The binder covered a patch of strands and neighboring loops on a Rieske domain-containing protein from Halomonas. This surface offered an exposed strand edge, nonpolar side chains with lysines at their border, and the start of the target's chain. All structures and binding effects described here were predicted by computer, and none should be taken as a laboratory measurement.

Target sequence: MDIKSFNVNNPANVLITIPSENKRAIMYVNLDSLDIFNDKCKHRGGPIHLCYKDAENVDRCPWHDHKIKNRKKIDYITAVYIPSTGKLKIINNQDSDAPWPIKIIYNNLIEIRSLL

Starting binder, a 93-residue minibinder: GREELIKKLEEVAEKYKGKVKEKIYEISEKFLKSEQTPQSVLNLIIEVFKALGLEPPKFSVPNLSKELEESLVEKLQEIAKEEFKELAEELNQ

Structure prediction before any mutation:
């Protein structure tokens, strides 16, 4: 278990991957909450954080239009955000030294910033 | 451990006077009596930040096995010690 630290604006969307474990999570840093969900669509691992709404207002994964029923909270990441300093601290709760890249995505930009 | 964390919190308390100082010592005593869990460490940070008039941290903490929970408590204590050190140093400027 190690701690990764960065400065992030509030709000922010943080994409976290653990490729060695075939895991991807999306963290939403909001004014009132910090929420972390699984980002891999059940079908083929498509990006849930990029879902769109169809004509019936149903969330769908953009890869194969698979319906996203429920957002699943994950159990392998702990996160602490300190608004007074903008510090975000993330812990991979698993006993692993595997590299886990982190990307920060802001709502107005789908661009991936290199902030690591 | 938690003794080192409380020493850091006492350093923060000693930078204040009156009700704020008293509140921080109350928070410290409550933490010493509490079971050591990830939530108890996070509550300590929250209560200290609130006592100082700062916006408290936001967090996401999953339920873990007992073995992993102990390791997570240690890491959250490291975070808390760092934050209390920074709070104490802020008053030396």
């Amino acid at each position: 278990m190690d701690i990764k630290s960065f400065n992030v604006n509030n709000p922010a969307n943080v994409l976290i991957t653990i490729p060695s474990e075939n895991k991807r999570a999306i963290m939403y840093v909001n004014l009132d909450s910090l929420d972390i969900f699984n980002d891999k669509c059940k079908h083929r691992g498509g990006p849930i954080h990029l879902c769109y709404k169809d004509a019936e207002n149903v969330d769908r994964c953009p890869w194969h239009d698979h319906k996203i029923k429920n957002r699943k909270k994950i159990d392998y990441i702990t996160a602490v955000y300190i608004p007074s300093t903008g510090k975000l601290k993330i812990i991979n709760n698993q006993d692993s030294d595997a590299p886990w890249p982190i990307k920060i995505i802001y709502n107005n930009l789908i661009e991936i910033r290199s902030l690591l | 451990g938690r003794e080192e964390l409380i020493k850091k919190l006492e350093e923060v308390a000693e930078k204040y006077k009156g009700k704020v100082k008293e509140k921080i010592y109350e928070i410290s005593e409550k933490f010493l009596k509490s079971e050591q869990t990830p939530q108890s460490v996070l509550n300590l940070i929250i209560e200290v930040f609130k006592a100082l008039g700062l916006e408290p941290p936001k967090f996401s903490v999953p339920n873990l096995s007992k073995e992993l929970e102990e390791s997570l408590v240690e890491k959250l204590q490291e975070i808390a010690k760092e934050e209390f050190k920074e709070l104490a140093e802020e008053l030396n400027q």

In the starting model, the binder's short strand paired with the target's, Lys58 making a backbone hydrogen bond to target Tyr81 and Ser60 to target Ala79. The binder's fourth helix lay alongside, reaching from target Met1 to Lys87. Each mutant was made from the best design so far and compared with it. Replacements always refer to the binder.

The first mutant, L72E, changed a fourth-helix leucine that packed against target Met1, Thr78 and Ile91. It was inferior by the score. Glu72 touched and hydrogen-bonded to Thr78 but lost Met1 and Ile91, although binder Leu76 now reached the latter. A hydrogen bond probably could not repay the cost of putting a charge among nonpolar groups.

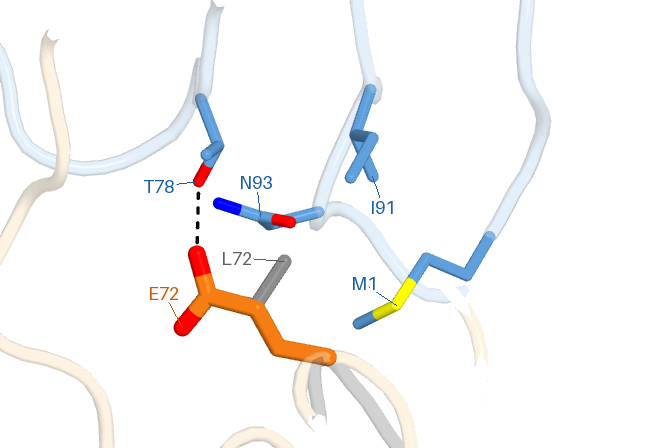
L72E near target Met1, Thr78 and Ile91, with the old side chain gray, the new one orange and target residues blue. The close-ups each come from a single predicted structure, whose polar contacts are dashed; the text counts only contacts that most of the models share.

S60P/E83F altered the strand serine that touched target Ile36 and paired with Ala79, along with a helix glutamate that touched target Ile82 and formed a salt bridge with Lys87. The mutant was far inferior by the score, with no reliable binding pose. Proline lacks the backbone NH used in strand pairing, a plausible cause, though the effect of Phe83 could not be separated.

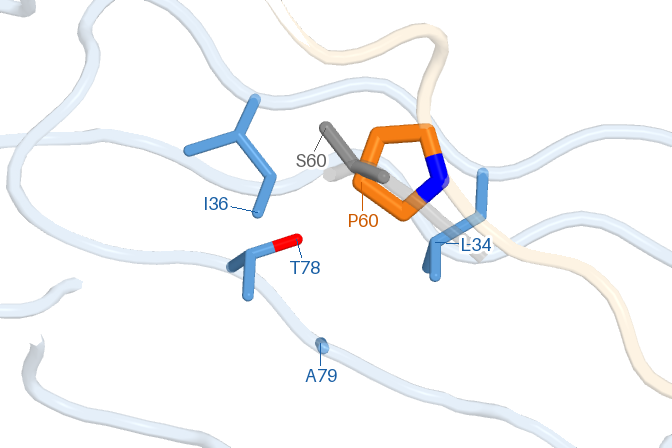
S60P with target Leu34, Ile36, Thr78 and Ala79.

E55G/L72E changed a loop glutamate resting on target Pro83 and again replaced the leucine against Met1, Thr78 and Ile91. By the score, this pair was far inferior, and its placement on the target was uncertain. Since L72E alone had cost less, glycine probably added to the damage, perhaps by loosening the loop before the strand.

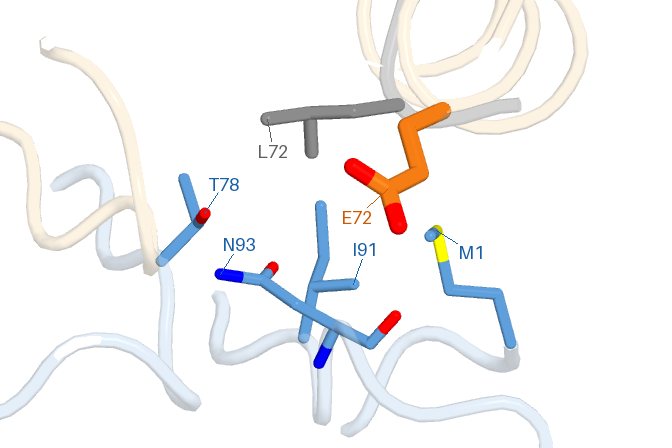
L72E laid onto the earlier design's pose, near target Met1, Thr78 and Ile91.

In E55W/E78M, the glutamate on target Pro83 became tryptophan, and a fourth-helix glutamate with no lasting target contact became methionine. The result was far inferior by the score. No dependable pose emerged, so the contacts could not show which replacement was responsible.

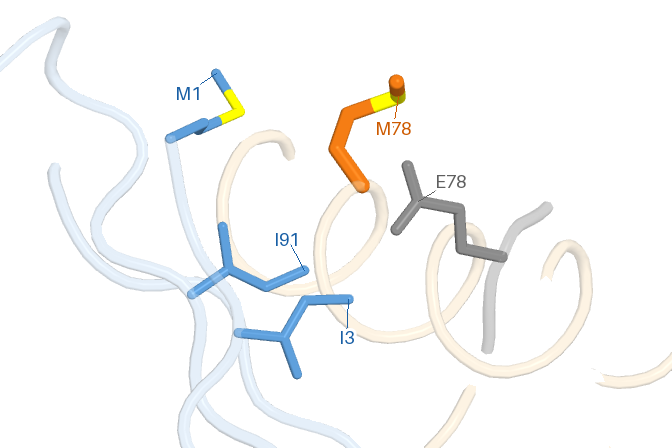
E78M laid onto the earlier design's pose, with target Met1, Ile3 and Ile91.

L68M replaced a fourth-helix leucine lying against target Met1. The mutant was about level by the score and was not kept. Met68 retained that contact and also reached target Asn93, suggesting that a flexible nonpolar side chain could do much the same job.

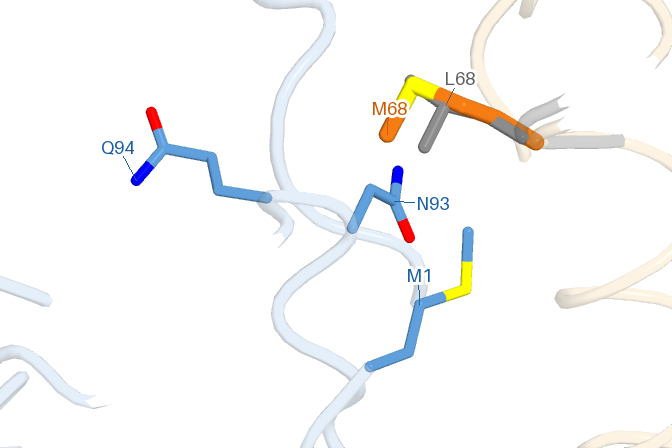
L68M beside target Met1, Asn93 and Gln94.

F59L/S71M changed the strand phenylalanine on target Val80 and a helix serine on target Met1. It proved inferior by the score. Both new residues kept those partners, while binder Lys58 gained packing against target Tyr81 and lost Ser33. These small differences did not explain the decline.

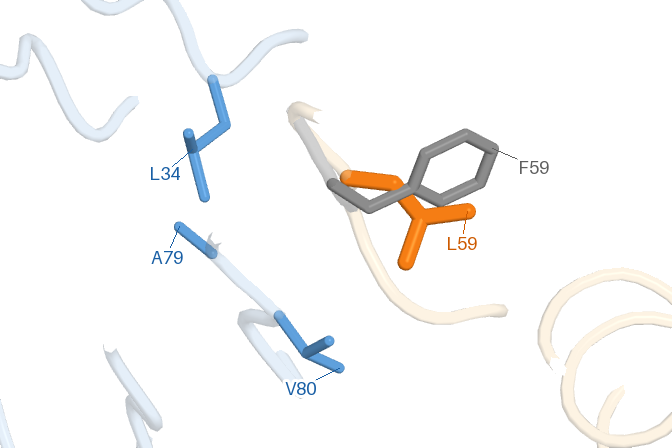
F59L with target Leu34, Ala79 and Val80.

E86G removed a fourth-helix glutamate that formed a salt bridge with target Lys87. The score left it roughly equal to the best design so far, which stayed in place. Gly86 made no lasting contact, so the bridge apparently contributed little, as is common for charge pairs exposed to water.

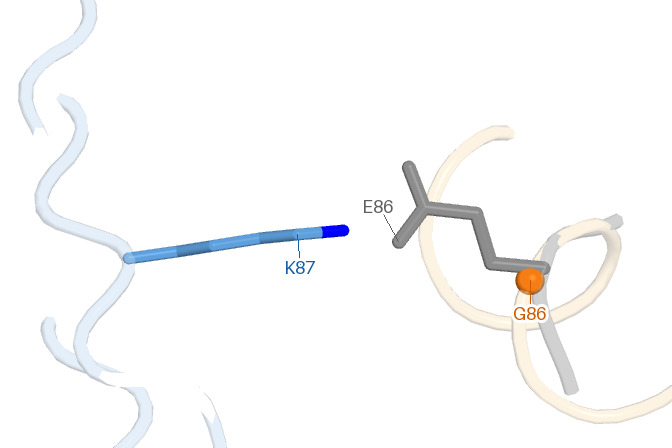
E86G beside target Lys87.

E55L/P56V replaced adjacent loop residues, the glutamate on target Pro83 and a proline that only grazed it. This mutant was inferior by the score. The pose shifted: Leu55 touched target Asp32, Ser33, Leu34, Tyr81 and Pro83 and made a backbone hydrogen bond with Tyr81, while Val56 met Val80. Binder Lys58 left Asp32 and Ser33, and binder Phe49 moved from Ile82 to Val80. The altered loop seemed to favor a different, less suitable alignment, despite its new contacts.

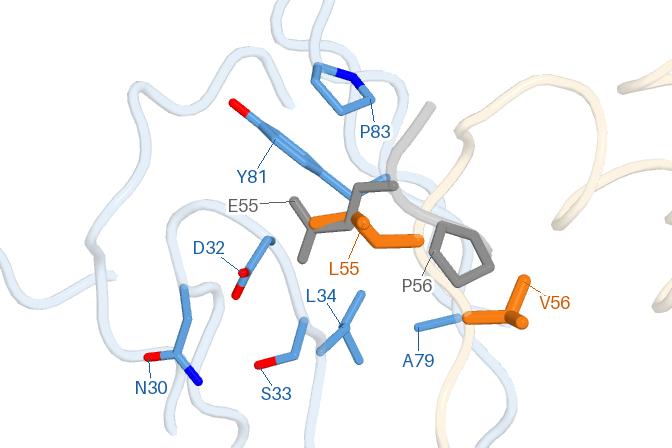
E55L/P56V with the old binder laid onto the new pose, near target Asp32, Ser33, Leu34, Tyr81 and Pro83.

E55P/E70K changed the same glutamate on target Pro83 and reversed the charge of a fourth-helix residue that had no stable target contact. The pair was superior by the score and became the best design so far. Pro55 still rested on Pro83, and Lys70 stayed clear of the target. Together with binder Pro56 and Pro57, the new proline may have stiffened the approach to the strand, but neither replacement was tested alone.

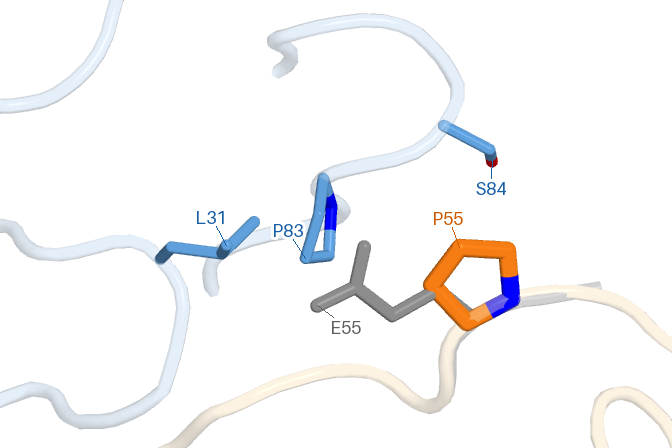
E55P near target Leu31, Pro83 and Ser84.

On that background, I79Y replaced a fourth-helix isoleucine packed against target Ile3 and Lys89. It was far inferior by the score. Tyr79 kept Lys89 but touched Val80 in place of Ile3. The long ring with its polar tip probably fitted poorly in a space suited to a compact, branched side chain.

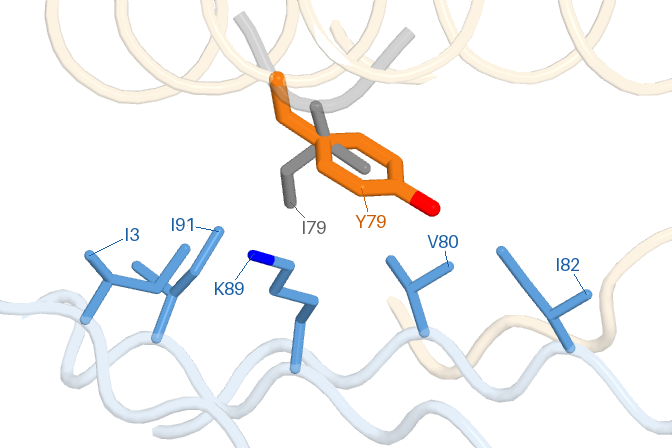
I79Y among target Ile3, Val80, Ile82, Lys89 and Ile91.

F59D/P62G altered the phenylalanine on target Val80 and the proline just beyond the strand, which touched target Asp75, Ile77 and Thr78. The score placed this mutant as far inferior, and no pose could be trusted. Aspartate is poorly suited to strands and glycine frees the backbone, so either might have disturbed the pairing.

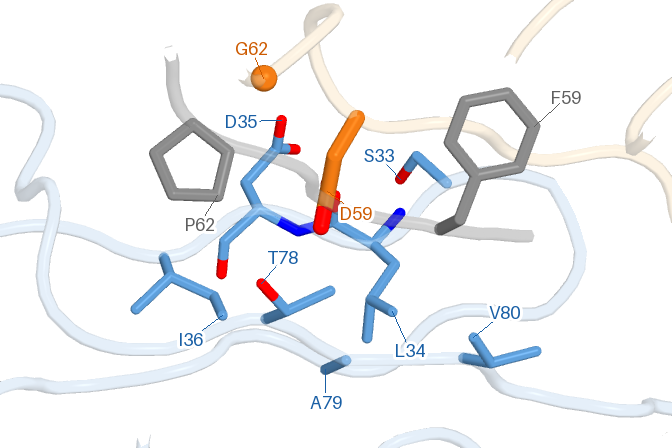
F59D/P62G laid onto the earlier design's pose, with target Leu34, Ile36, Thr78, Ala79 and Val80.

P62I changed only that proline against target Asp75, Ile77 and Thr78. It came out inferior by the score. In a shifted pose, Ile62 touched target Leu34, Asp35, Ile36 and Ala79 and made a backbone hydrogen bond with Ala79. Binder Ser60 took over the Tyr81 pairing from Lys58, which now formed a salt bridge with target Asp32. The strand had apparently slipped by two residues, suggesting that proline, unable to donate a backbone hydrogen bond, had helped fix its register.

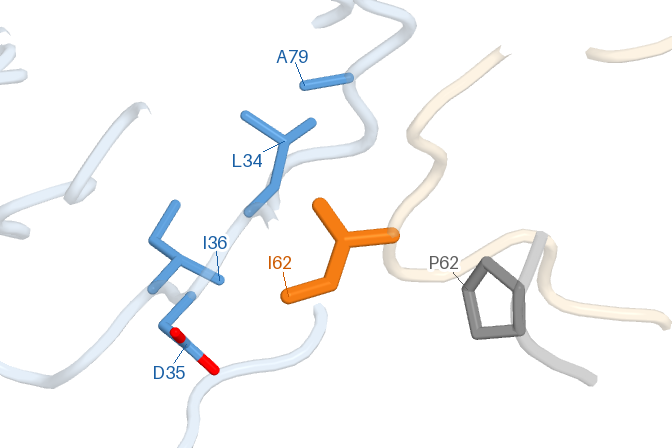
P62I with the old binder laid onto the new pose, beside target Leu34, Asp35, Ile36 and Ala79.

F49H replaced a third-helix phenylalanine that packed against target Ile82. The mutant was superior by the score and was carried forward. His49 kept the contact, while binder Glu83 lost its salt bridge with target Lys87. A smaller, more polar ring may have suited this spot, although the contacts did not account for the gain.

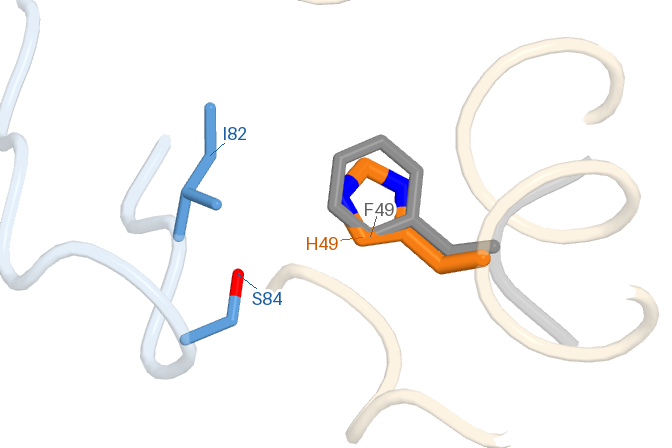
F49H beside target Ile82 and Ser84.

V61L lengthened a loop valine that rested on target Thr78. By the score it was neither superior nor inferior, and valine was retained. Leu61 only brushed Thr78, so close packing there seemed to matter little.

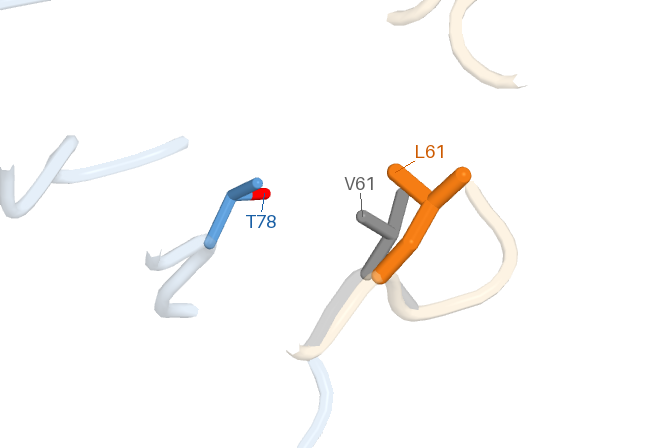
V61L next to target Thr78.

L42V/F59R changed a third-helix leucine that grazed target Val80 and the strand phenylalanine that packed against it. This combination was superior by the score and became the best design so far. Val42 still grazed Val80, Arg59 lightly touched target Leu34, Ala79 and Val80, and binder Leu76 gained contact with target Ile91. An aromatic ring at position 59 was evidently dispensable in this setting. The fourth helix may have settled more snugly, but the credit could not be assigned to either replacement.

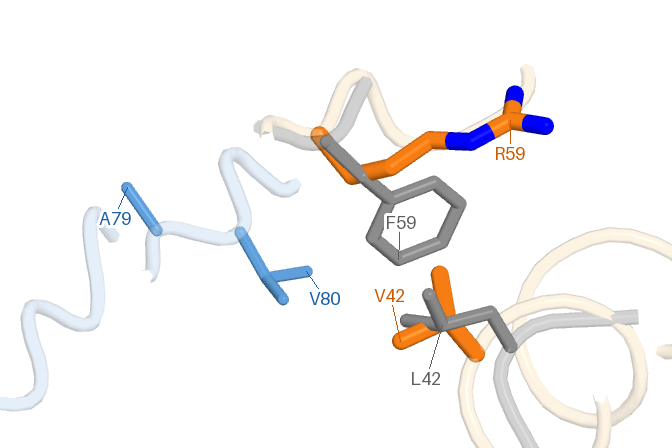
F59R/L42V near target Ala79 and Val80.

L68K/E90A replaced the leucine on target Met1 and a glutamate near the binder's end that skimmed target Thr85. The mutant was comparable by the score and was set aside. Lys68 still lay against Met1, probably using the nonpolar stretch of its side chain, while Ala90 had no lasting contact.

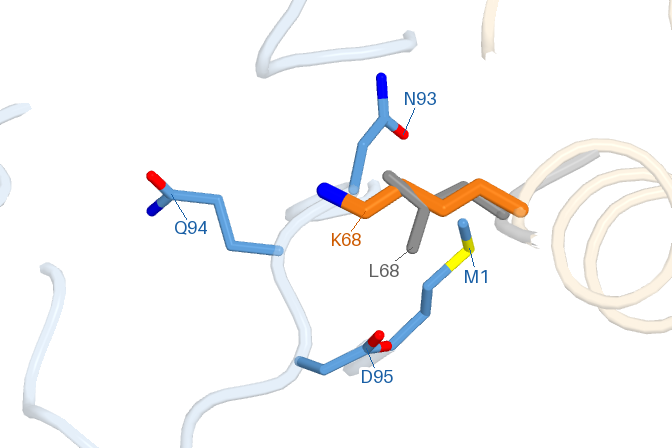
L68K with target Met1, Asn93, Gln94 and Asp95.

Q36V/K81E changed a loop glutamine and a fourth-helix lysine, neither in regular contact with the target. The score was essentially unchanged, and the pair was not adopted. Both new residues also stayed off the interface, which likely explained the lack of effect.

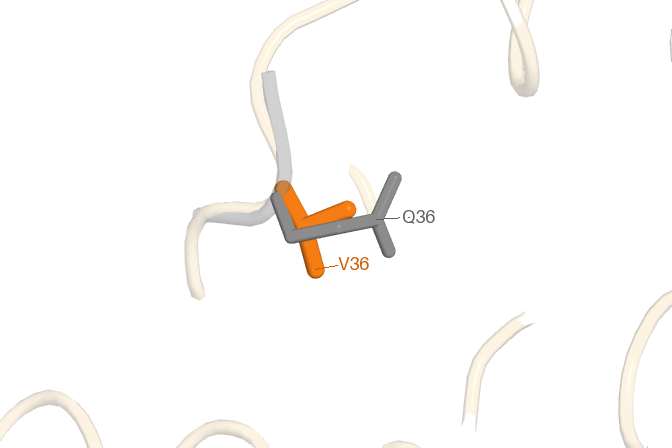
Q36V, with no target residue close enough to be drawn.

S71K replaced the helix serine on target Met1. It roughly tied with the best design so far by the score and was not kept. Lys71 held the Met1 contact and added a salt bridge to target Asp95, but this presumably exposed charge pair brought no clear predicted benefit.

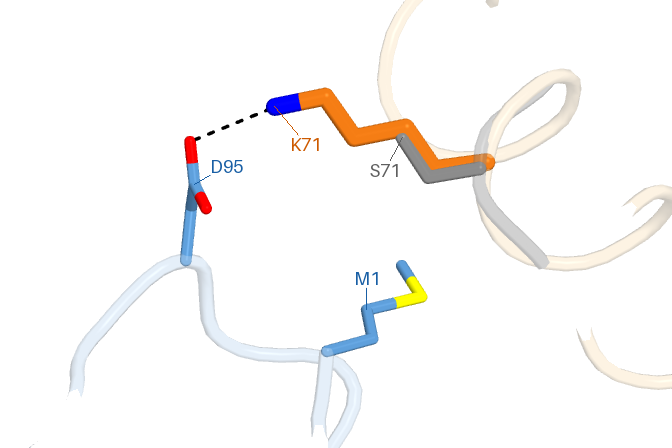
S71K near target Met1 and Asp95.

K23R exchanged one basic residue for another in the second helix, where lysine had no consistent target contact. This mutant too was about even by the score and was left behind. Arg23 likewise stayed away from the target, so little change was to be expected.

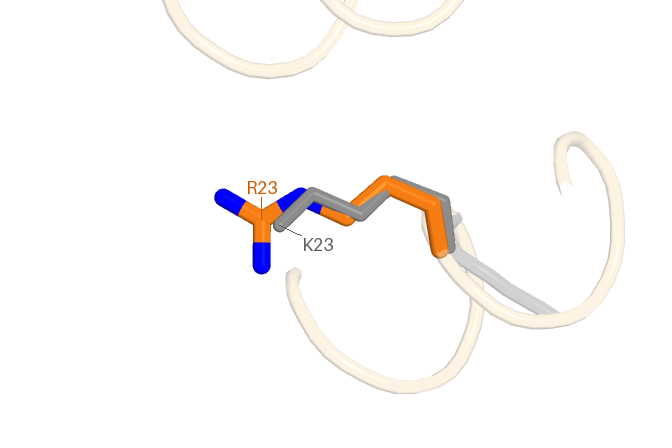
K23R, with no target residue near enough to appear.

The best design overall carried L42V/F49H/E55P/F59R/E70K. It was far superior to the starting binder by the score, and its interface was predicted with confidence.

Final binder: GREELIKKLEEVAEKYKGKVKEKIYEISEKFLKSEQTPQSVVNLIIEVHKALGLPPPKRSVPNLSKELEKSLVEKLQEIAKEEFKELAEELNQ

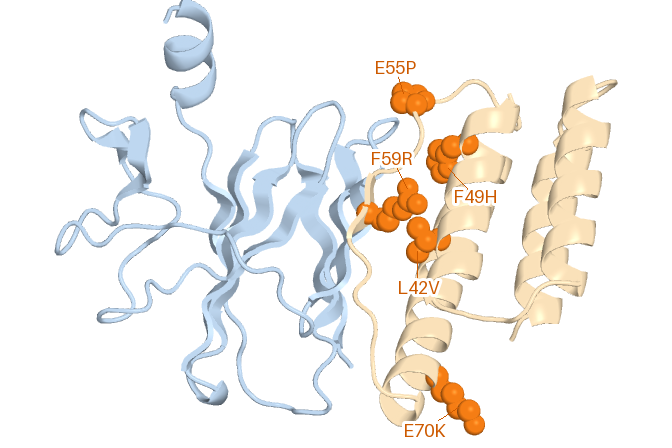
The whole final complex, with the target pale blue, the binder pale orange and side chains that differ from the start as orange spheres.

For this target, the predictions favored a short binder strand held in register, with the backbones of positions 58 and 60 paired to target Tyr81 and Ala79. Proline suited the flanking loops, at position 62 against target Asp75, Ile77 and Thr78 and, in a paired replacement, at position 55 against Pro83. Along the fourth helix, they favored aliphatic side chains, Leu72, Leu76 and Ile79, over the patch formed by target Met1, Ile3, Thr78 and Ile91. Histidine was preferred to phenylalanine at position 49 against target Ile82, and arginine served at position 59 when accompanied by Val42.

Positions 61, 68, 71 and 86 tolerated the replacements tried, and adding or removing a peripheral salt bridge made little predicted difference. The predictions argued against a negative charge at position 72, a bulky aromatic at 79 and loop changes that let the strand slip. More tentatively, since these were tried only in pairs, they also disfavored proline at 60, aspartate at 59, and glycine, tryptophan or leucine at 55.